# Substitutions in a minibinder against a DUF6876 domain-containing protein

The target is a DUF6876 domain-containing protein.

Target sequence: MQENIKQELEENLPNFHGTENYYRHSIGNFIYTDGVKYLAEKAQCYWLLDVVGSYQYLEEVKKVPFQLWELITEKDQTAVVTMKEDSDMPDIIKQKLPYTDFPLEKIRLYLVDNVLMLTSEY

Starting binder sequence: DKEKREEIKKFFKYMIYMLKKYLKRPKKKYEEEIKEVEKEGKEGKMSEEEAEKIIEEIKRKFERRMVNIEKIYFDNYFQFLRGMLKNQ

All structures and outcomes here come from computed predictions, not measurements.

## Y22V

Q: Does Y22V leave the binder's predicted affinity intact?

A: No, it drops. In the starting design, our first parent, Tyr22 in binder helix 1 rests against target Tyr46 and Trp47 and hydrogen-bonds to their backbone. Valine has neither the reach nor the hydroxyl, which may be why the variant cannot be placed reliably on the target.

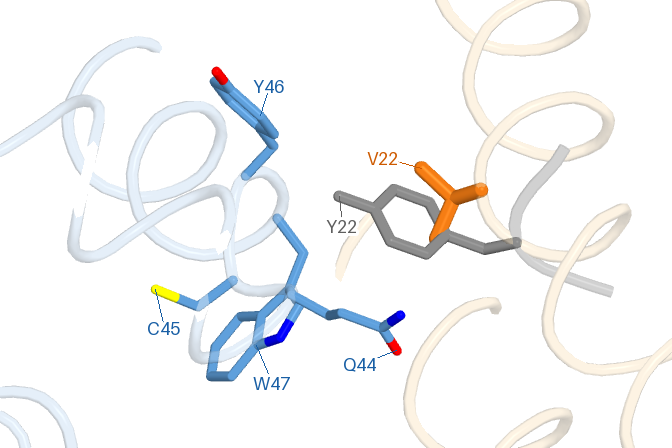
Y22V near target Gln44, Cys45, Tyr46 and Trp47, with the old side chain gray, the new one orange and target residues blue. Throughout, dashed lines are the polar contacts of just the one model drawn; the text counts only contacts that most of the models share.

## F80V

Q: Suppose F80V were present. Would the design be predicted to bind more poorly?

A: Yes, much more poorly. Phe80 in binder helix 2 lies against target Tyr57, and with valine no convincing bound arrangement emerges. A small branched side chain probably cannot replace the contact between two rings.

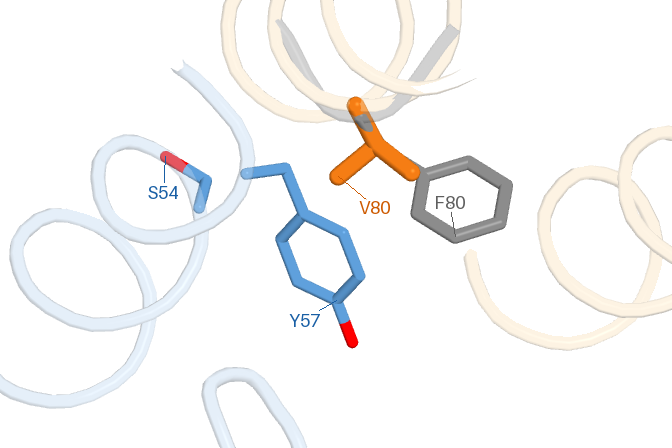
F80V beside target Ser54 and Tyr57.

## R65M and F80M

Q: I need predicted binding at least as good as the parent's. Does R65M with F80M clear that bar?

A: No, it falls short. In binder helix 2, Met65 still touches target Tyr99 but loses arginine's salt bridge to target Asp101. Binder Met80 reaches target Ser54 as well as Tyr57. The missing charge, the missing ring or both could be responsible.

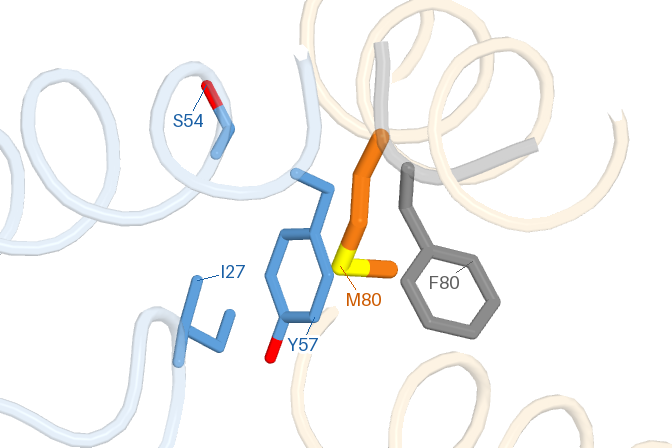
F80M with target Ile27, Ser54 and Tyr57.

## M18K

Q: Is M18K favourable or unfavourable for predicted binding?

A: Favourable. Met18 in binder helix 1 only grazes target Asp50, whereas lysine forms a salt bridge with it. Pairing opposite charges appears to outweigh the loss of binder Tyr22's hydrogen bond to the backbone of target Tyr46. This variant becomes the parent.

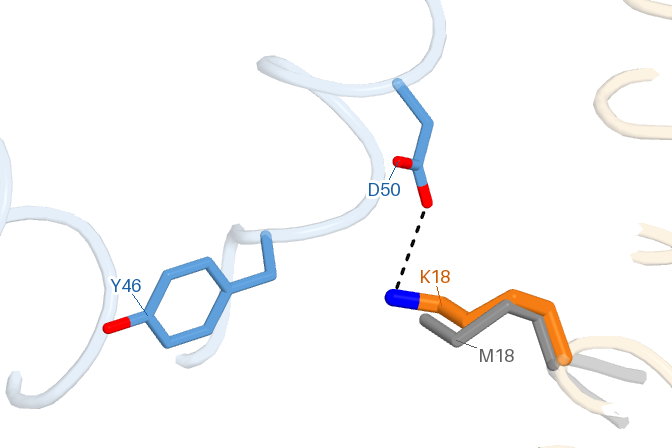
M18K beside target Tyr46 and Asp50.

## Q79N

Q: Is Q79N predicted to be affinity-enhancing, affinity-reducing or affinity-neutral?

A: Roughly neutral. Gln79 in binder helix 2 touches target Ser54, Tyr55 and Leu58, hydrogen-bonding to Tyr55. The shorter asparagine bonds to Ser54 instead and no longer reaches Leu58, while binder Tyr14 loses its contacts with target Ser26 and Asp50. The new bond may offset these losses. The parent is unchanged.

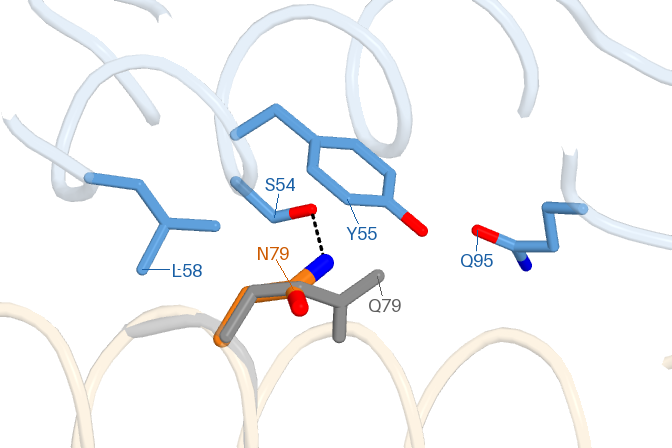
Q79N among target Ser54, Tyr55, Leu58 and Gln95.

## N68F and Q79L

Q: Do N68F and Q79L together preserve the computed affinity?

A: No, it falls. Asn68 in binder helix 2 touches target Pro98 and Tyr99 and bonds to the latter's backbone; phenylalanine instead lies against target Trp47, Tyr99 and Thr100. Binder Leu79 cannot hydrogen-bond to target Tyr55. Contacts also shift elsewhere, but nonpolar packing seems a poor exchange for the two amides.

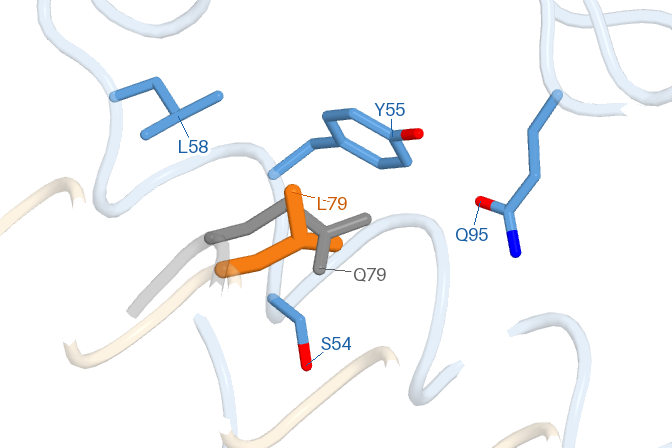
Q79L among target Ser54, Tyr55, Leu58 and Gln95.

## Y14R and Y73W

Q: Suppose the binder carried Y14R and Y73W. Would its modelled binding be weaker?

A: Yes, far weaker, with no dependable placement on the target. Binder Tyr14 in helix 1 and Tyr73 in helix 2 both hydrogen-bond to target Asp50 in the parent. Removing both hydroxyls may disrupt that arrangement despite arginine's complementary charge, though neither substitution is tested alone.

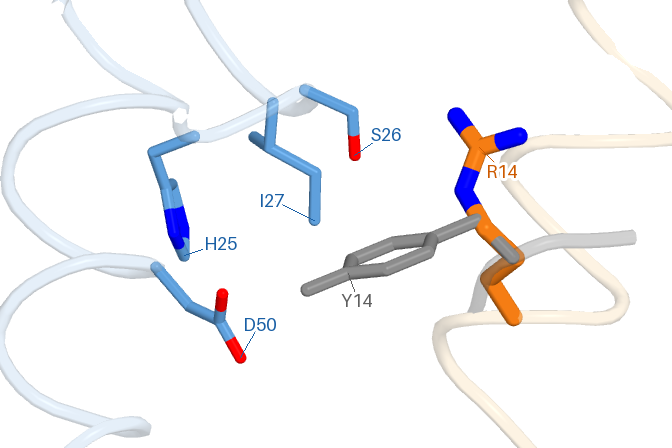
Y14R near target His25, Ser26, Ile27 and Asp50.

## N68D and Q79W

Q: I want to at least match the parent's predicted affinity. Does N68D with Q79W manage that?

A: No, it misses by a wide margin, and the complex is too uncertain to read. Aspartate at binder position 68 cannot donate a side-chain hydrogen bond to the backbone of target Tyr99, and tryptophan at 79 may crowd target Ser54 and Tyr55. Either could contribute.

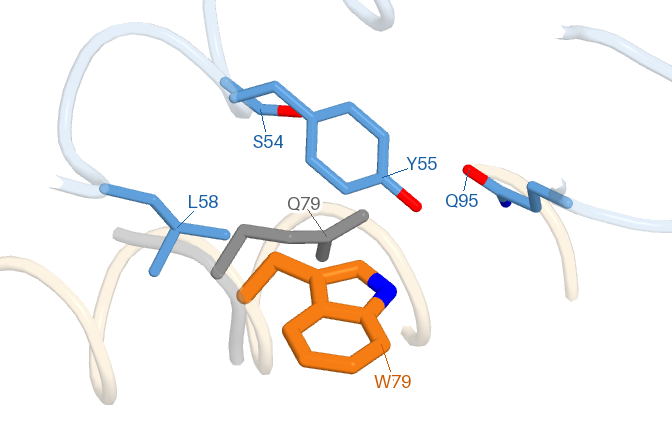
Q79W with target Ser54, Tyr55, Leu58 and Gln95.

## Y14H and R65L

Q: Is Y14H with R65L favourable or unfavourable for computed binding?

A: Strongly unfavourable. Binder His14 keeps contact with target Ile27 but not Ser26 or Asp50. Binder Leu65 still touches target Tyr99, without arginine's hydrogen bond to it or salt bridge to target Asp101. Binder Lys71 and Gln79 also lose hydrogen bonds, suggesting a widely shared cost.

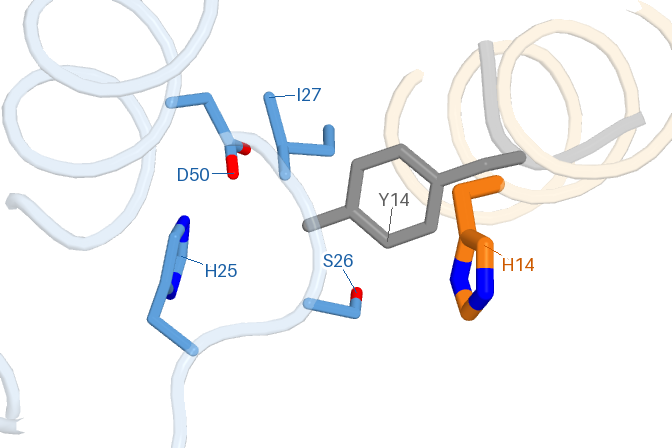
Y14H near target His25, Ser26, Ile27 and Asp50.

## F80I

Q: How would you categorise F80I: raising, lowering or preserving predicted affinity?

A: Lowering it sharply. The parent's Phe80 meets target Tyr57, but isoleucine, like valine, yields no trustworthy complex. Hydrophobicity alone seems insufficient here, and the flat ring probably matters.

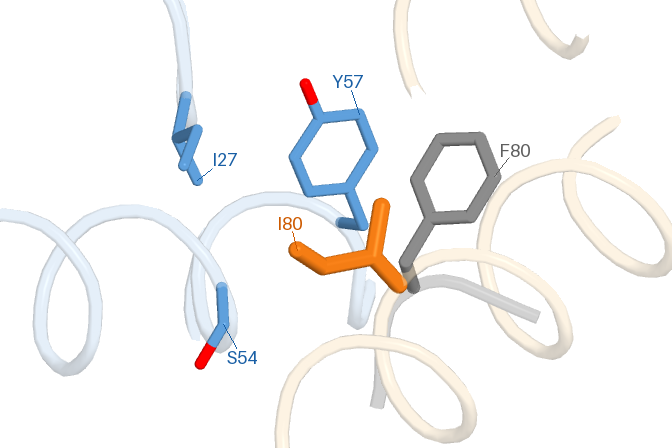
F80I with target Ile27, Ser54 and Tyr57.

## N76A and Q79N

Q: Do N76A and Q79N leave the expected affinity intact?

A: It actually increases. Asn76 in binder helix 2 hydrogen-bonds to target Ser54; alanine merely brushes that serine, and binder Asn79 bonds to it instead. Since Q79N alone is neutral in the same parent, the gain points to N76A, by itself or in concert with Asn79. Alanine favours helices and may also relieve competition for the serine. This variant becomes the parent.

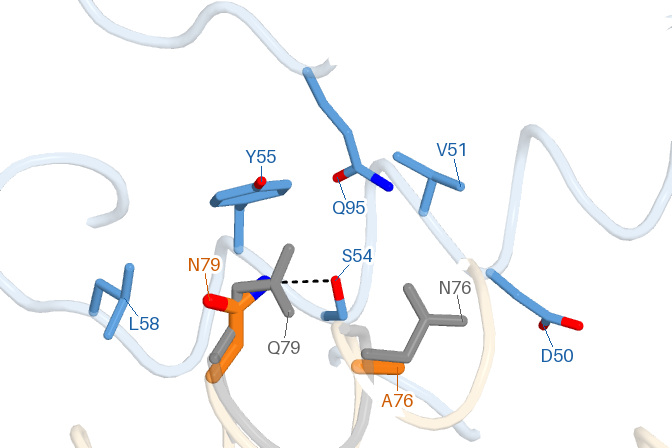
N76A and Q79N with target Asp50, Val51, Ser54, Tyr55, Leu58 and Gln95.

## I72T

Q: Suppose I72T were introduced. Would the prediction be for a poorer binder?

A: Yes, a poorer one. Ile72 in binder helix 2 nestles against target Trp47, Val51 and Leu97. Threonine only skims the last two, and is probably too small and polar for this hydrophobic patch.

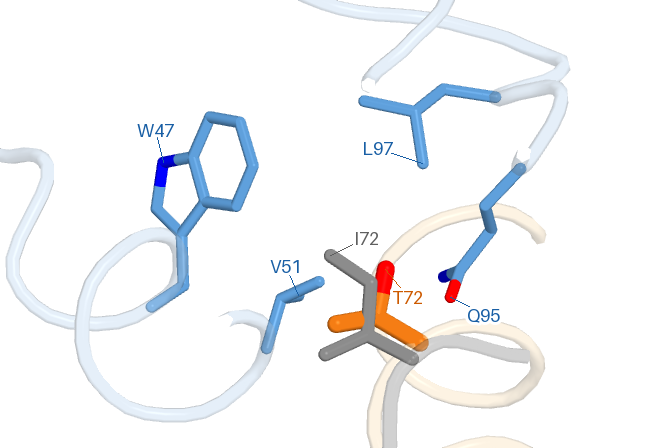
I72T among target Trp47, Val51, Gln95 and Leu97.

## I72F

Q: The bar is the parent's predicted binding. Does I72F reach it?

A: No, it falls far below, with no reliable bound position. Phenylalanine is hydrophobic, but its ring may not fit where isoleucine meets target Trp47, Val51 and Leu97. Size and shape both appear to count.

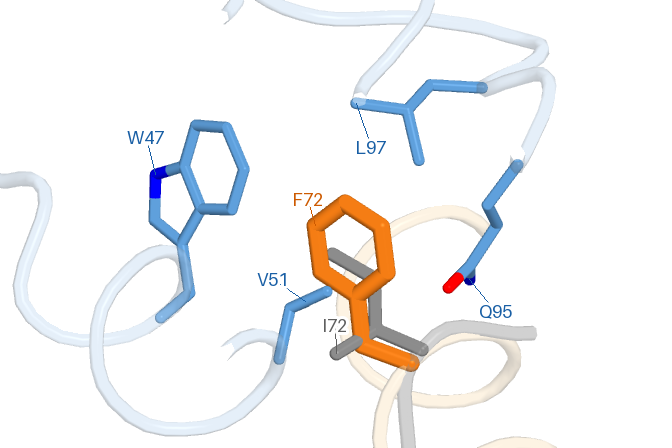
I72F among target Trp47, Val51, Gln95 and Leu97.

## I72T and D75Q

Q: Does I72T with D75Q help or hinder modelled binding?

A: It hinders. Binder Thr72 again makes only glancing contact. Nearby in helix 2, Gln75 touches target Gln95 without the hydrogen bond that aspartate makes. A salt bridge appears between binder Arg82 and target Glu60, yet the outcome resembles that of I72T alone.

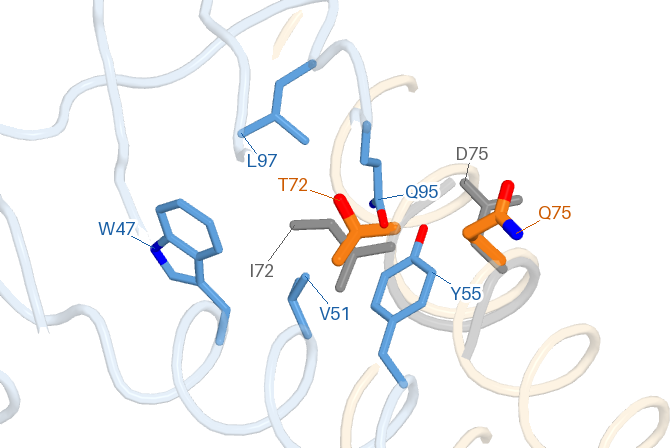
I72T and D75Q with target Trp47, Val51, Tyr55, Gln95 and Leu97.

## K18R and K71W

Q: Would you class K18R with K71W as enhancing, reducing or neutral for predicted affinity?

A: Greatly reducing. Binder Arg18 retains the salt bridge to target Asp50. In binder helix 2, Trp71 loses lysine's hydrogen bond to the backbone of target Lys96 and scarcely reaches target Pro98. The visible losses are at position 71, but the pair does not separate the two effects.

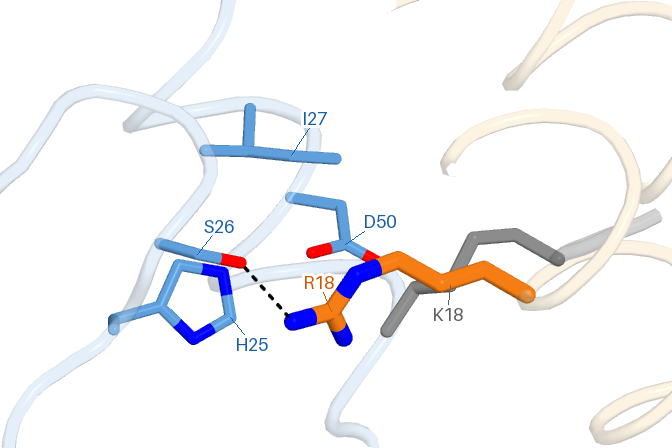
K18R near target His25, Ser26, Ile27 and Asp50.

## I72M and Y73E

Q: Does the computed affinity survive I72M with Y73E?

A: No, it drops steeply, and the binder has no well-defined placement. Glutamate replaces binder Tyr73, a hydrogen-bond partner of target Asp50, with a charge that could repel it. Flexible methionine may also fit the target's hydrophobic patch less well than isoleucine.

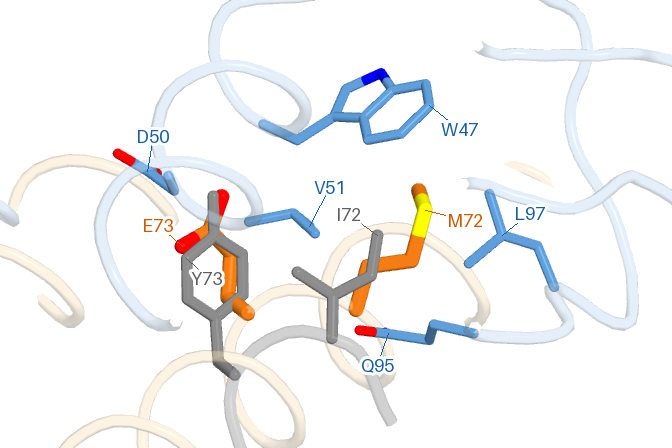
I72M and Y73E with target Trp47, Asp50, Val51, Gln95 and Leu97.

## Y73W and N79V

Q: Suppose Y73W and N79V were both present. Would binding be expected to suffer?

A: Yes, severely, and no credible complex emerges. In the parent, Tyr73 hydrogen-bonds to target Asp50, and binder Asn79 to target Ser54. Tryptophan lacks the hydroxyl and valine the amide, so both links are plausibly at risk.

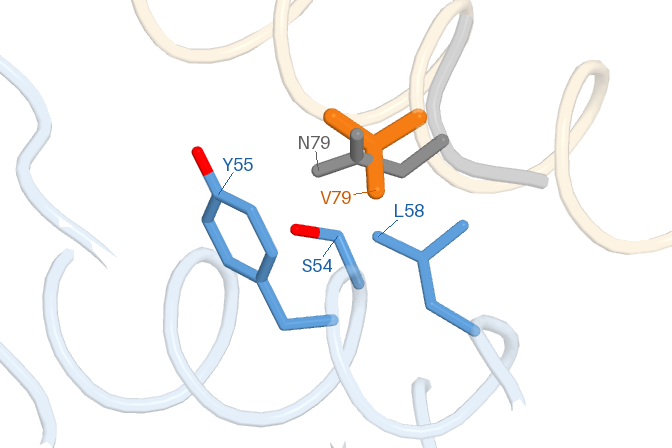
N79V beside target Ser54, Tyr55 and Leu58.

## G83V

Q: I need a design predicted to bind no worse than the parent. Does G83V qualify?

A: No, it falls far short. Gly83 in binder helix 2 hardly contacts target Tyr57 and Leu58, whereas valine presses against both. However, binder Lys71 loses its bond to the backbone of target Lys96, and binder Asn79 its packing against target Ser54. The added bulk may nudge the helix out of place.

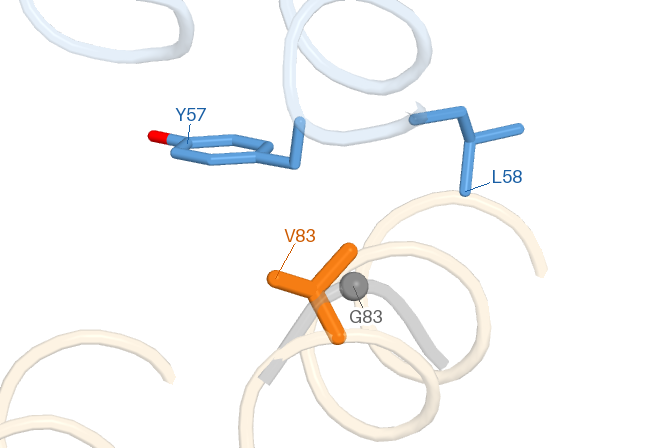
G83V beside target Tyr57 and Leu58.

## F11V and D75H

Q: Is F11V with D75H predicted to enhance affinity, reduce it or leave it alone?

A: To reduce it. Phe11 in binder helix 1 touches target Tyr57 in the parent, while valine makes no lasting contact. Binder His75 hydrogen-bonds to target Tyr55 instead of Gln95, which it still touches. The lost ring or the rerouted bond could explain the decline.

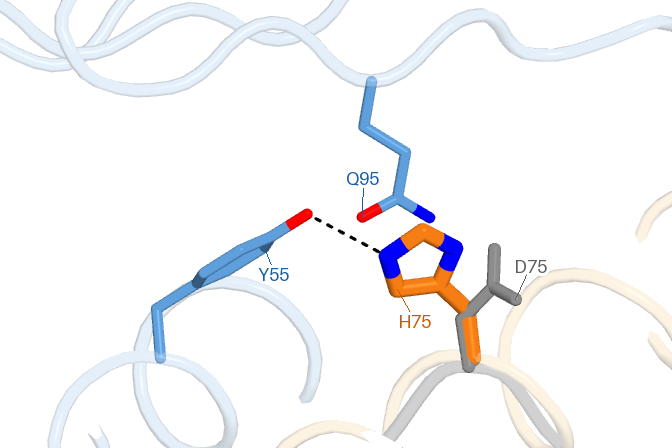
D75H beside target Tyr55 and Gln95.

## The design with M18K, N76A and Q79N

The best design overall carries M18K, N76A and Q79N, and is predicted to bind far better than the start, with a confidently modelled interface.

Final binder sequence: DKEKREEIKKFFKYMIYKLKKYLKRPKKKYEEEIKEVEKEGKEGKMSEEEAEKIIEEIKRKFERRMVNIEKIYFDAYFNFLRGMLKNQ

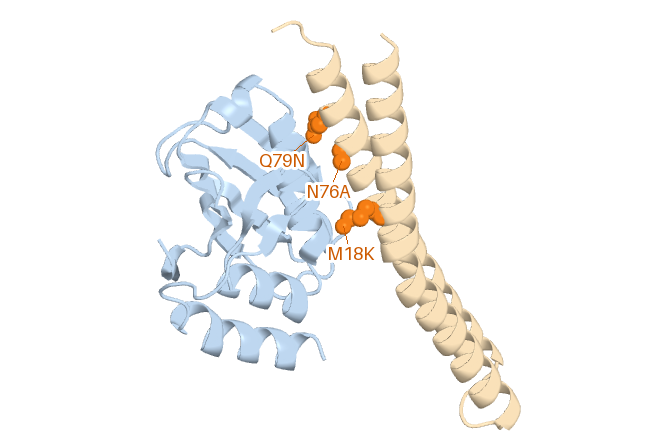
The whole final complex, with the target pale blue, the binder pale orange and the M18K, N76A and Q79N side chains as orange spheres.

## What this target wants from a binder

The predictions favour two closely fitted nonpolar contacts from binder helix 2: isoleucine at 72 against target Trp47, Val51 and Leu97, and phenylalanine at 80 against target Tyr57. They also favour lysine at binder position 18 to pair with target Asp50, and alanine at 76 alongside an asparagine at 79 that bonds to target Ser54.

Paired substitutions give less direct support for keeping binder Tyr73 on target Asp50, binder Arg65 on target Asp101, and binder Asn68 and Lys71 as donors to the target backbone. The same holds for the binder's aromatic Phe11 and Tyr14.

The predictions argue against valine at binder positions 22 and 83, valine or isoleucine at 80, and threonine or phenylalanine at 72. More tentatively, they discourage acidic side chains at 68 and 73, and trading hydrogen bonds or salt bridges for nonpolar bulk.